# Side-chain replacements in an antibody Fv against a bacterial diguanylate cyclase

The target is a bacterial response regulator receiver modulated diguanylate cyclase, and the sequence used may represent just one domain. The site is a mostly helical surface that mixes acidic residues, arginines and hydrophobic side chains.

Target sequence: MDTKKVVLVVDDVPEIIEVITTVLSRDNIESIVATSGHEGIDMAKKHKPNLILLDFKMPDMDGAETLQKLRQDPETKDIKVIFLTAFGDIKKLEMEMEPEHAAVIGNTPVLQKGGDIGVLRDTIRKYLEM

Starting Fv: VH: QVQLVESGGGVVRPGRSLRLSCAASGFTFSSSDMNWVRQAPGKGLEWVAYINSGGSSKYYRDSVKGRFTISRDDSKNTLYLQMNSLRTEDTAVYYCAREDYLKTSSGDFYYAMDVWGLGTTVTVSS VL: DIVMTQSPLSLSVTPGEPASISCRSSQSKLPAGKKLYVDWYLQKPGHSPQLLIYLISNRASGVPDRFSGSGSGTEYTLKISRVEAEDVGVYYCMQDDLGRSTFGQGTKLEIK

Folding the sequences together gives this model.
């Protein structure tokens, strides 16, 4: 058994957190939870997870701003990130995106948090190289 | 039509081995989590082992850990249970069960053992 | 290890009357935001088990609406509003804990 993978889930919706953490536990993936962008940054520095699942729309500090701050810090800049969105289409995400955040998103992959749970599960395992 | 068919049961003496198979059809086997559940004669259901889709996670009840091995071959749509060092208390009907995600009334998803096989009988006696 | 305790272990019910089966989990502590994952199964005489209720209160496909599930914390209940002859069998609650499942002892339901 290889070293257990660690995923940081940053989302302020309890139901989404529960679905994701339940799926991760079935695959023997350790999960760490943050309910805000600020907490997400702190937990990323403290735990150095293998992957961050980052809600795009959050109160106060959204996912784009959170990612920007993660990329500015040498301790967290290389951690893999996947955005979570109510939209599965990057075009719809771009339509709701503030212009000043467009460059931060770039080529960051996106997952739909209300979509097919099998696709979510497969994508996470792919990014964890499992 | 979704179907699970177990095979490989039989009568053996204590200390011997058996390999159970569960052939799956009518669904995407590689995307499903799978379980073995057993039932001793006249007794209740007892979970035995679990394997996730992809096979990277496996869990066992304590009394079979180290003796039984769950595995899957997704290219053959087949689940296996290798049972070594069999004991008389392993005597049971063995079921395979598929876990698939089901939509709840709130719109969330939940895994449950929604399809079961017919079972195969293992008898361990001297 | 989690233990699921069912009560009663046996029921004898007049057709058309209600039935109630309870299930208690030995798990005393839940992480914040987590639900206890409890399902119900029915095993009719001579048959394989079948899923009846999943995640406390959701009826599986084809299950009549006279079956309902409820519960919170460590206590969960299956109710049958009007028992019919086809409902005979053994009812099991089950808790899923991180891919490890634990069945209750079963409750045998018979018709008077």
């Amino acid at each position: 058994m290889d070293t257990k993978k660690v995923v940081l889930v940053v989302d302020d919706v309890p139901e989404i957190i529960e679905v994701i953490t339940t799926v991760l536990s079935r695959d023997n993936i350790e999960s760490i939870v943050a309910t805000s962008g600020h907490e997400g940054i702190d937990m990323a520095k403290k735990h150095k997870p293998n992957l961050i699942l980052l809600d795009f729309k959050m109160p106060d500090m959204d996912g784009a701003e959170t990612l920007q701050k993660l990329r500015q810090d040498p301790e967290t800049k290389d951690i893999k990130v996947i955005f979570l969105t109510a939209f599965g289409d990057i075009k719809k995400l771009e339509m709701e995106m503030e212009p000043e955040h467009a460059a931060v998103i770039g080529n960051t992959p996106v997952l739909q948090k209300g979509g097919d749970i099998g696709v979510l599960r497969d994508t996470i395992r792919k990014y964890l190289e499992m | 039509q979704v179907q699970l068919v177990e095979s490989g049961g039989g009568v053996v003496r204590p200390g011997r081995s058996l390999r159970l198979s569960c052939a799956a059809s009518g669904f995407t086997f590689s995307s499903s989590d799978m379980n073995w559940v057993r039932q001793a004669p006249g007794k209740g259901l007892e979970w035995v082992a679990y394997i996730n889709s992809g096979g990277s996670s496996k869990y066992y009840r304590d009394s079979v850990k180290g003796r039984f091995t769950i595995s899957r071959d997704d290219s053959k749509n087949t689940l296996y249970l290798q049972m070594n060092s069999l004991r008389t208390e392993d005597t049971a009907v063995y079921y395979c069960a598929r876990e698939d995600y089901l939509k709840t009334s709130s719109g969330d998803f939940y895994y449950a053992m929604d399809v079961w096989g017919l079972g195969t009988t293992v008898t361990v006696s001297s | 290890d989690i233990v699921m305790t069912q009560s009663p272990l046996s029921l004898s019910v007049t057709p058309g009357e209600p039935a109630s089966i309870s299930c208690r989990s030995s798990q005393s502590k839940l992480p914040a935001g987590k639900k206890l994952y409890v399902d119900w199964y029915l095993q009719k005489p001579g048959h394989s088990p079948q899923l009846l209720i999943y995640l406390i209160s959701n009826r599986a496909s084809g299950v009549p609406d006279r079956f309902s599930g409820s519960g919170s914390g460590t206590e969960y209940t299956l109710k049958i509003s009007r028992v019919e002859a086809e409902d005979v069998g053994v009812y099991y609650c089950m808790q899923d804990d991180l891919g490890r499942s634990t069945f209750g002892q079963g409750t045998k339901l018979e018709i008077k």

All structures and binding outcomes described here come from computation, not measurement. Numbering is sequential along each chain. Antibody residues are marked VH or VL, and unmarked residues belong to the target. Each mutant is built from and compared with the reference, the best design so far.

## 1. VH E99D and Y111F

In CDR-H3, VH Glu99 forms a salt bridge with Arg26, while VH Tyr111 rests against that arginine and hydrogen-bonds to Arg121. The double replacement is computed to be favorable, and this mutant becomes the reference.

The shorter VH Asp99 keeps the salt bridge. VH Phe111, lacking a hydroxyl, gives up the hydrogen bond and lies against Thr22 and Arg26. VH Tyr50 also meets Arg26, while VH Tyr59 loses its bond to the Ser25 backbone. Closer packing around Arg26 may outweigh the losses, though neither replacement can be credited alone.

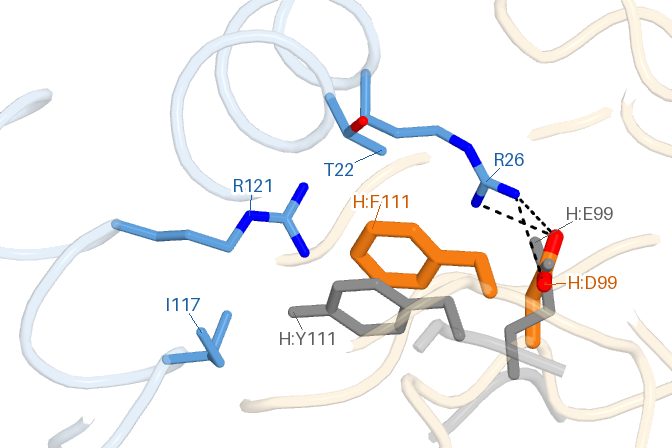
VH E99D and Y111F, with old side chains gray, new ones orange, and target Thr22, Arg26, Ile117 and Arg121 blue. The close-ups each come from a single predicted structure, whose polar contacts are dashed; some don't hold up in repeat predictions, and the text doesn't count them.

## 2. VH D108K

VH Asp108 in CDR-H3 lies against another acid, Glu15. Reversing its charge leaves predicted binding about the same, so the reference stays. The lysine keeps that contact and adds a salt bridge to Glu18, whose value may be offset by the cost of shedding water.

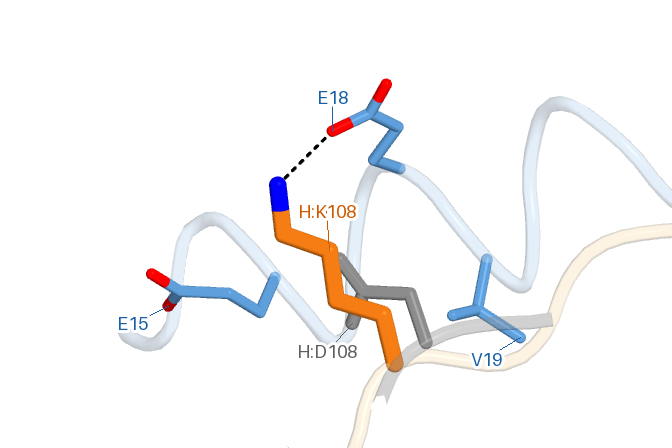
VH D108K beside target Glu15, Glu18 and Val19.

## 3. VH D108G

Glycine removes the same side chain from beside Glu15. The mutant ranks about level with the reference and is not kept. VH Gly108 only grazes Val19, suggesting that this position contributes little in the current reference.

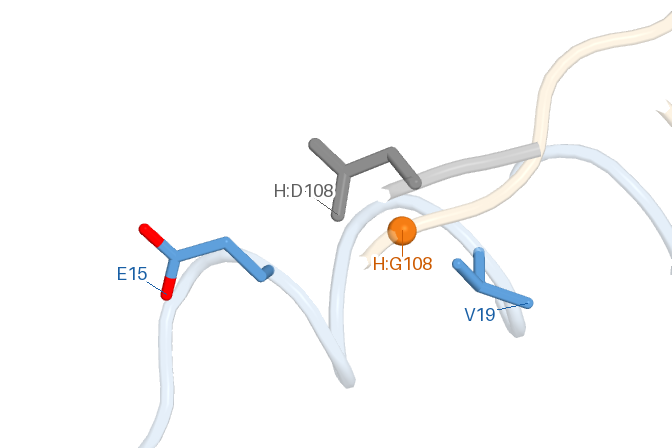
VH D108G with target Glu15 and Val19.

## 4. VH D33Q

VH Asp33 in CDR-H1 forms salt bridges with both Arg26 and Arg121. With glutamine here, predicted binding is far weaker, and no reliable pose emerges. A longer, neutral amide probably cannot substitute for a carboxylate between two positive charges.

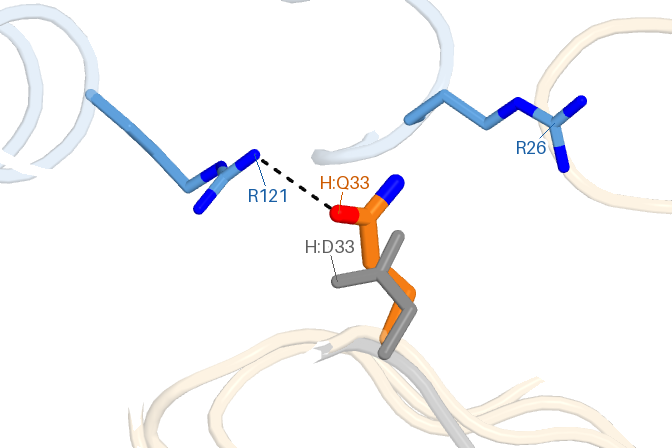
VH D33Q near target Arg26 and Arg121.

## 5. VH N52V

VH Asn52 in CDR-H2 hydrogen-bonds to Asp27. Computed binding goes down when valine takes its place.

Valine's side chain cannot make this bond and only brushes Arg26, Asp27, Arg121 and Arg125. VH Asp33 loses its bridge to Arg26, and VH Phe111 leaves Thr22. New contacts, including hydrogen bonds from VH Tyr50 to Arg26 and from VH Tyr59 to that residue's backbone, apparently do not compensate.

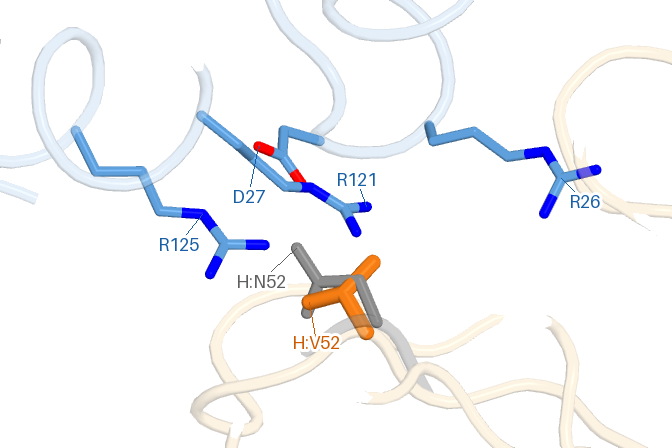
VH N52V among target Arg26, Asp27, Arg121 and Arg125.

## 6. VH D33R and VL G99V

VH Asp33 pairs with Arg26 and Arg121, while VL Gly99 in CDR-L3 just reaches Arg26. The mutant ranks far lower and cannot be placed confidently on the target. Repulsion among the arginines is a likely cause, although the valine's bulk may contribute.

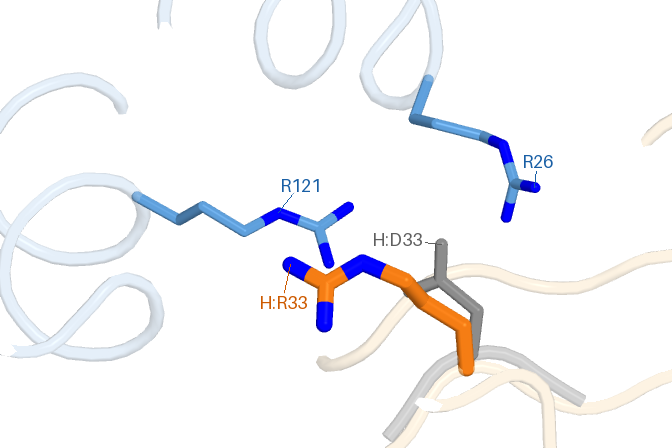
VH D33R, laid onto the reference pose, with target Arg26 and Arg121.

## 7. VH D33R and D99E

Both aspartates form salt bridges with Arg26, and VH Asp33 also holds Arg121. The combination is computed to be strongly unfavorable, and its pose is uncertain. Because VH Glu99 bridges Arg26 in the starting design, the charge reversal at VH position 33 is the likelier problem.

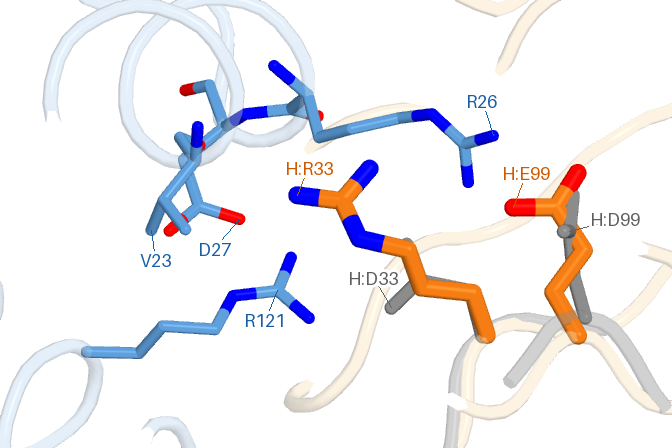
VH D33R and D99E, laid onto the reference pose, with target Val23, Arg26, Asp27 and Arg121.

## 8. VH Y110K

VH Tyr110 in CDR-H3 leans on Glu18. With lysine, computed binding is essentially unchanged, and mutant 1 remains the reference. The lysine finds no lasting partner despite the nearby acid, so the ring's contact seems dispensable.

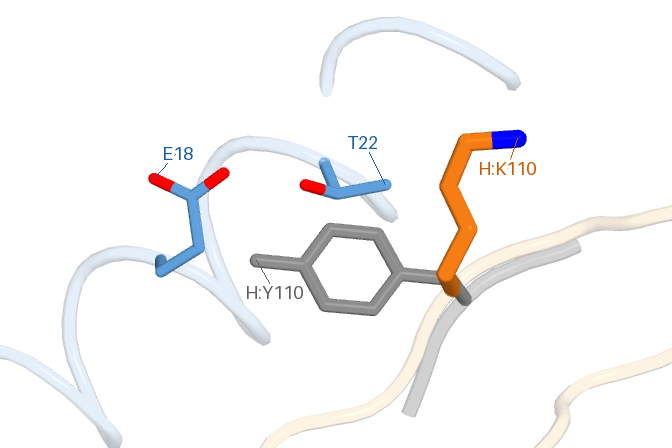
VH Y110K near target Glu18 and Thr22.

## 9. VH Y101L

VH Tyr101 in CDR-H3 sits against Ile117. Predicted binding is stronger with leucine, and this mutant becomes the reference.

VH Leu101 contacts Thr22 instead. Elsewhere, VH Ser31 gains a hydrogen bond to Asp116 and VH Lys103 a salt bridge to Glu15, although VH Ser53 loses a bond to Arg125 and VH Asp108 approaches the like-charged Glu18. The smaller, nonpolar side chain may let the loop settle better against the helix.

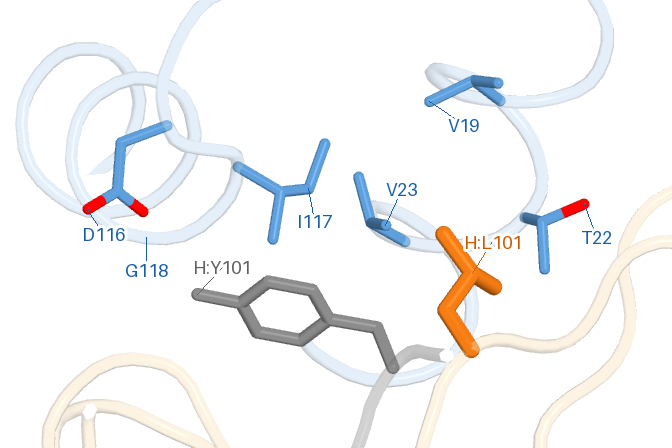
VH Y101L with target Val19, Thr22, Val23 and Ile117.

## 10. VH S31N and G54Y

VH Ser31 in CDR-H1 hydrogen-bonds to Asp116, and VH Gly54 in CDR-H2 lightly touches Arg125. Computed binding goes down sharply, leaving no dependable pose to inspect. Tyrosine may crowd a space suited to glycine, but the asparagine could also be responsible.

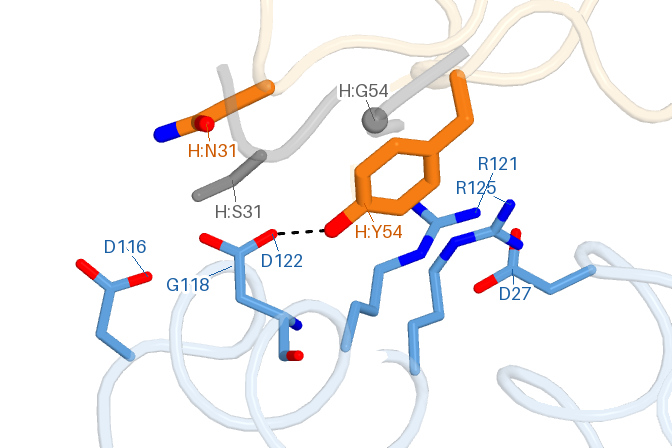
VH S31N and G54Y with target Asp27, Asp116, Arg121 and Arg125.

## 11. VH Y50R and F109W

VH Tyr50 in CDR-H2 flanks Arg26, and VH Phe109 in CDR-H3 covers Glu15, Glu18 and Val19. This mutant ranks far below the reference, and its placement is unresolved. The new arginine might repel Arg26, or tryptophan might be too large for its site.

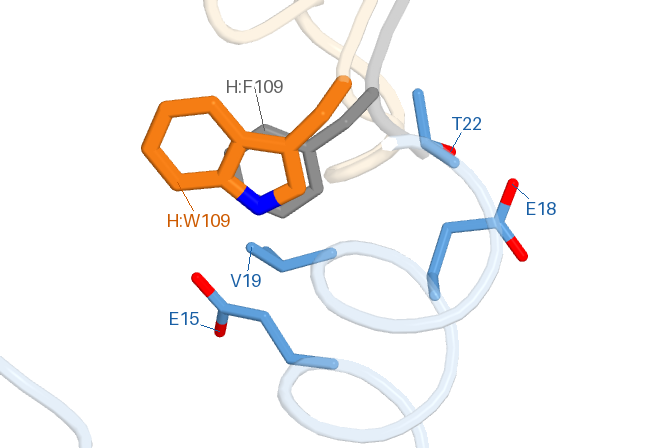
VH F109W with target Glu15, Glu18, Val19 and Thr22.

## 12. VH S31H and D108K

In the reference, VH Ser31 bonds to Asp116 and VH Asp108 lies close to Glu18. The mutant ranks higher, and both replacements pass into the new reference.

VH His31 rests on Gly118, and VH Lys108 lies along Glu18. VH Ser53 regains its bond to Arg125, VH Leu101 meets Val23, and VH Phe109 extends to Thr22. Added packing and relief of charge repulsion are both plausible causes. VH D108K alone makes little difference in mutant 2, but its surroundings differ there, so the credit cannot be firmly assigned.

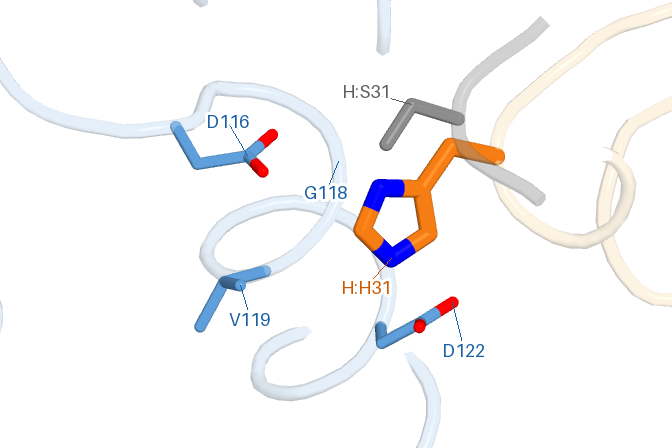
VH S31H with target Asp116, Gly118, Val119 and Asp122.

## 13. VL G99Q

VL Gly99 makes only glancing contact with Arg26. Glutamine here is computed to be highly unfavorable. It skims Asn28, and VH Leu101 loses Val23. These small changes hardly explain the drop, and CDR-L3 may need glycine's small size or backbone freedom.

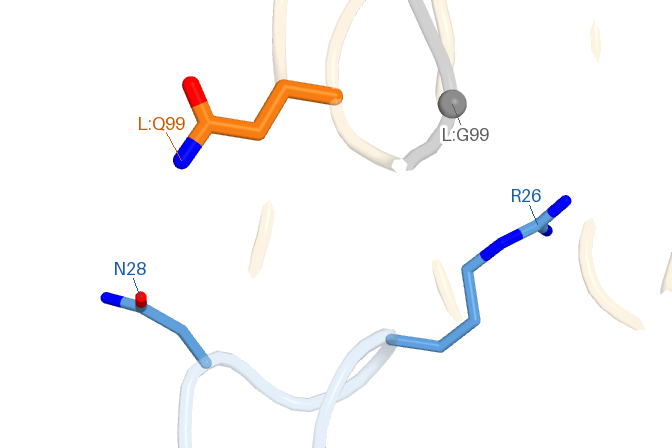
VL G99Q near target Arg26 and Asn28.

## 14. VL L98W

The neighboring VL Leu98 brushes Ser25 and Arg26. Predicted binding is much weaker with tryptophan. The ring makes the same faint contacts, while VH Leu101 again leaves Val23. Its bulk may shift the Fv, but the contacts give no clear explanation.

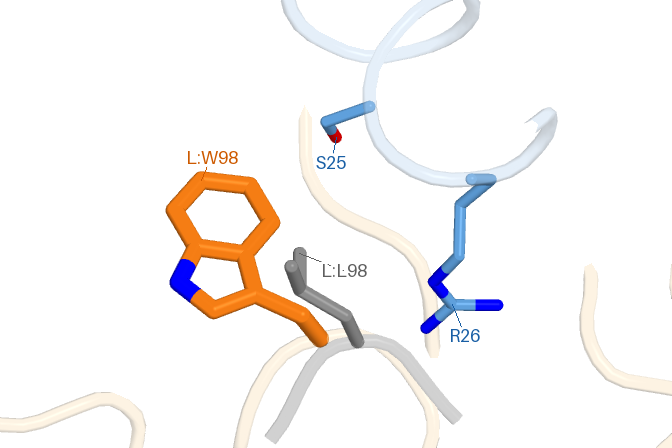
VL L98W beside target Ser25 and Arg26.

## The final design and what the target favors

Mutant 12 is the best overall, carrying VH S31H, E99D, Y101L, D108K and Y111F. It ranks far higher than the starting Fv, and its interface is predicted with confidence.

Final Fv: VH: QVQLVESGGGVVRPGRSLRLSCAASGFTFSHSDMNWVRQAPGKGLEWVAYINSGGSSKYYRDSVKGRFTISRDDSKNTLYLQMNSLRTEDTAVYYCARDDLLKTSSGKFYFAMDVWGLGTTVTVSS VL: DIVMTQSPLSLSVTPGEPASISCRSSQSKLPAGKKLYVDWYLQKPGHSPQLLIYLISNRASGVPDRFSGSGSGTEYTLKISRVEAEDVGVYYCMQDDLGRSTFGQGTKLEIK

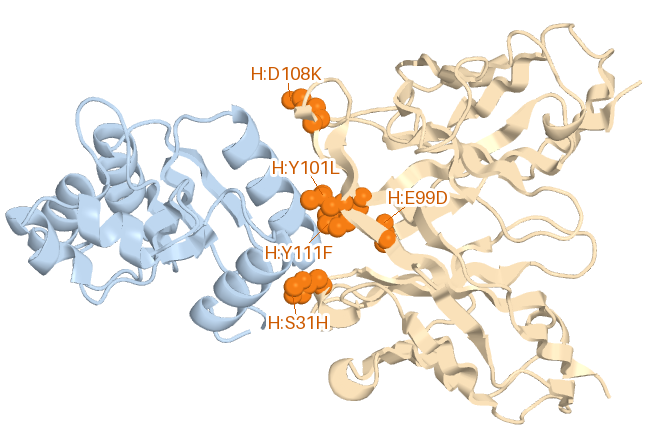
The final complex, with the target pale blue, the Fv pale orange, and side chains that differ from the start as orange spheres.

The predictions favor surrounding Arg26 with carboxylates (VH Asp33, VH Asp99 and VL Asp96) and aromatic rings (VH Tyr50 and VH Phe111), with VH Asp33 also engaging Arg121. Small polar side chains suit CDR-H2, where VH Asn52 bonds to Asp27 and VH Ser53 to Arg125. Nonpolar VH Leu101, Phe109 and Phe111 cover the target's Val19, Thr22 and Val23. The best design also sets VH His31 on Gly118, VH Lys103 by Glu15 and VH Lys108 by Glu18, although adding a lysine at VH position 108 or 110 brings no computed gain by itself.

The predictions argue against removing the acid at VH position 33, placing valine at VH position 52, or enlarging VL Leu98 or VL Gly99. The VH pairs S31N with G54Y and Y50R with F109W are also disfavored, though their individual effects remain unknown.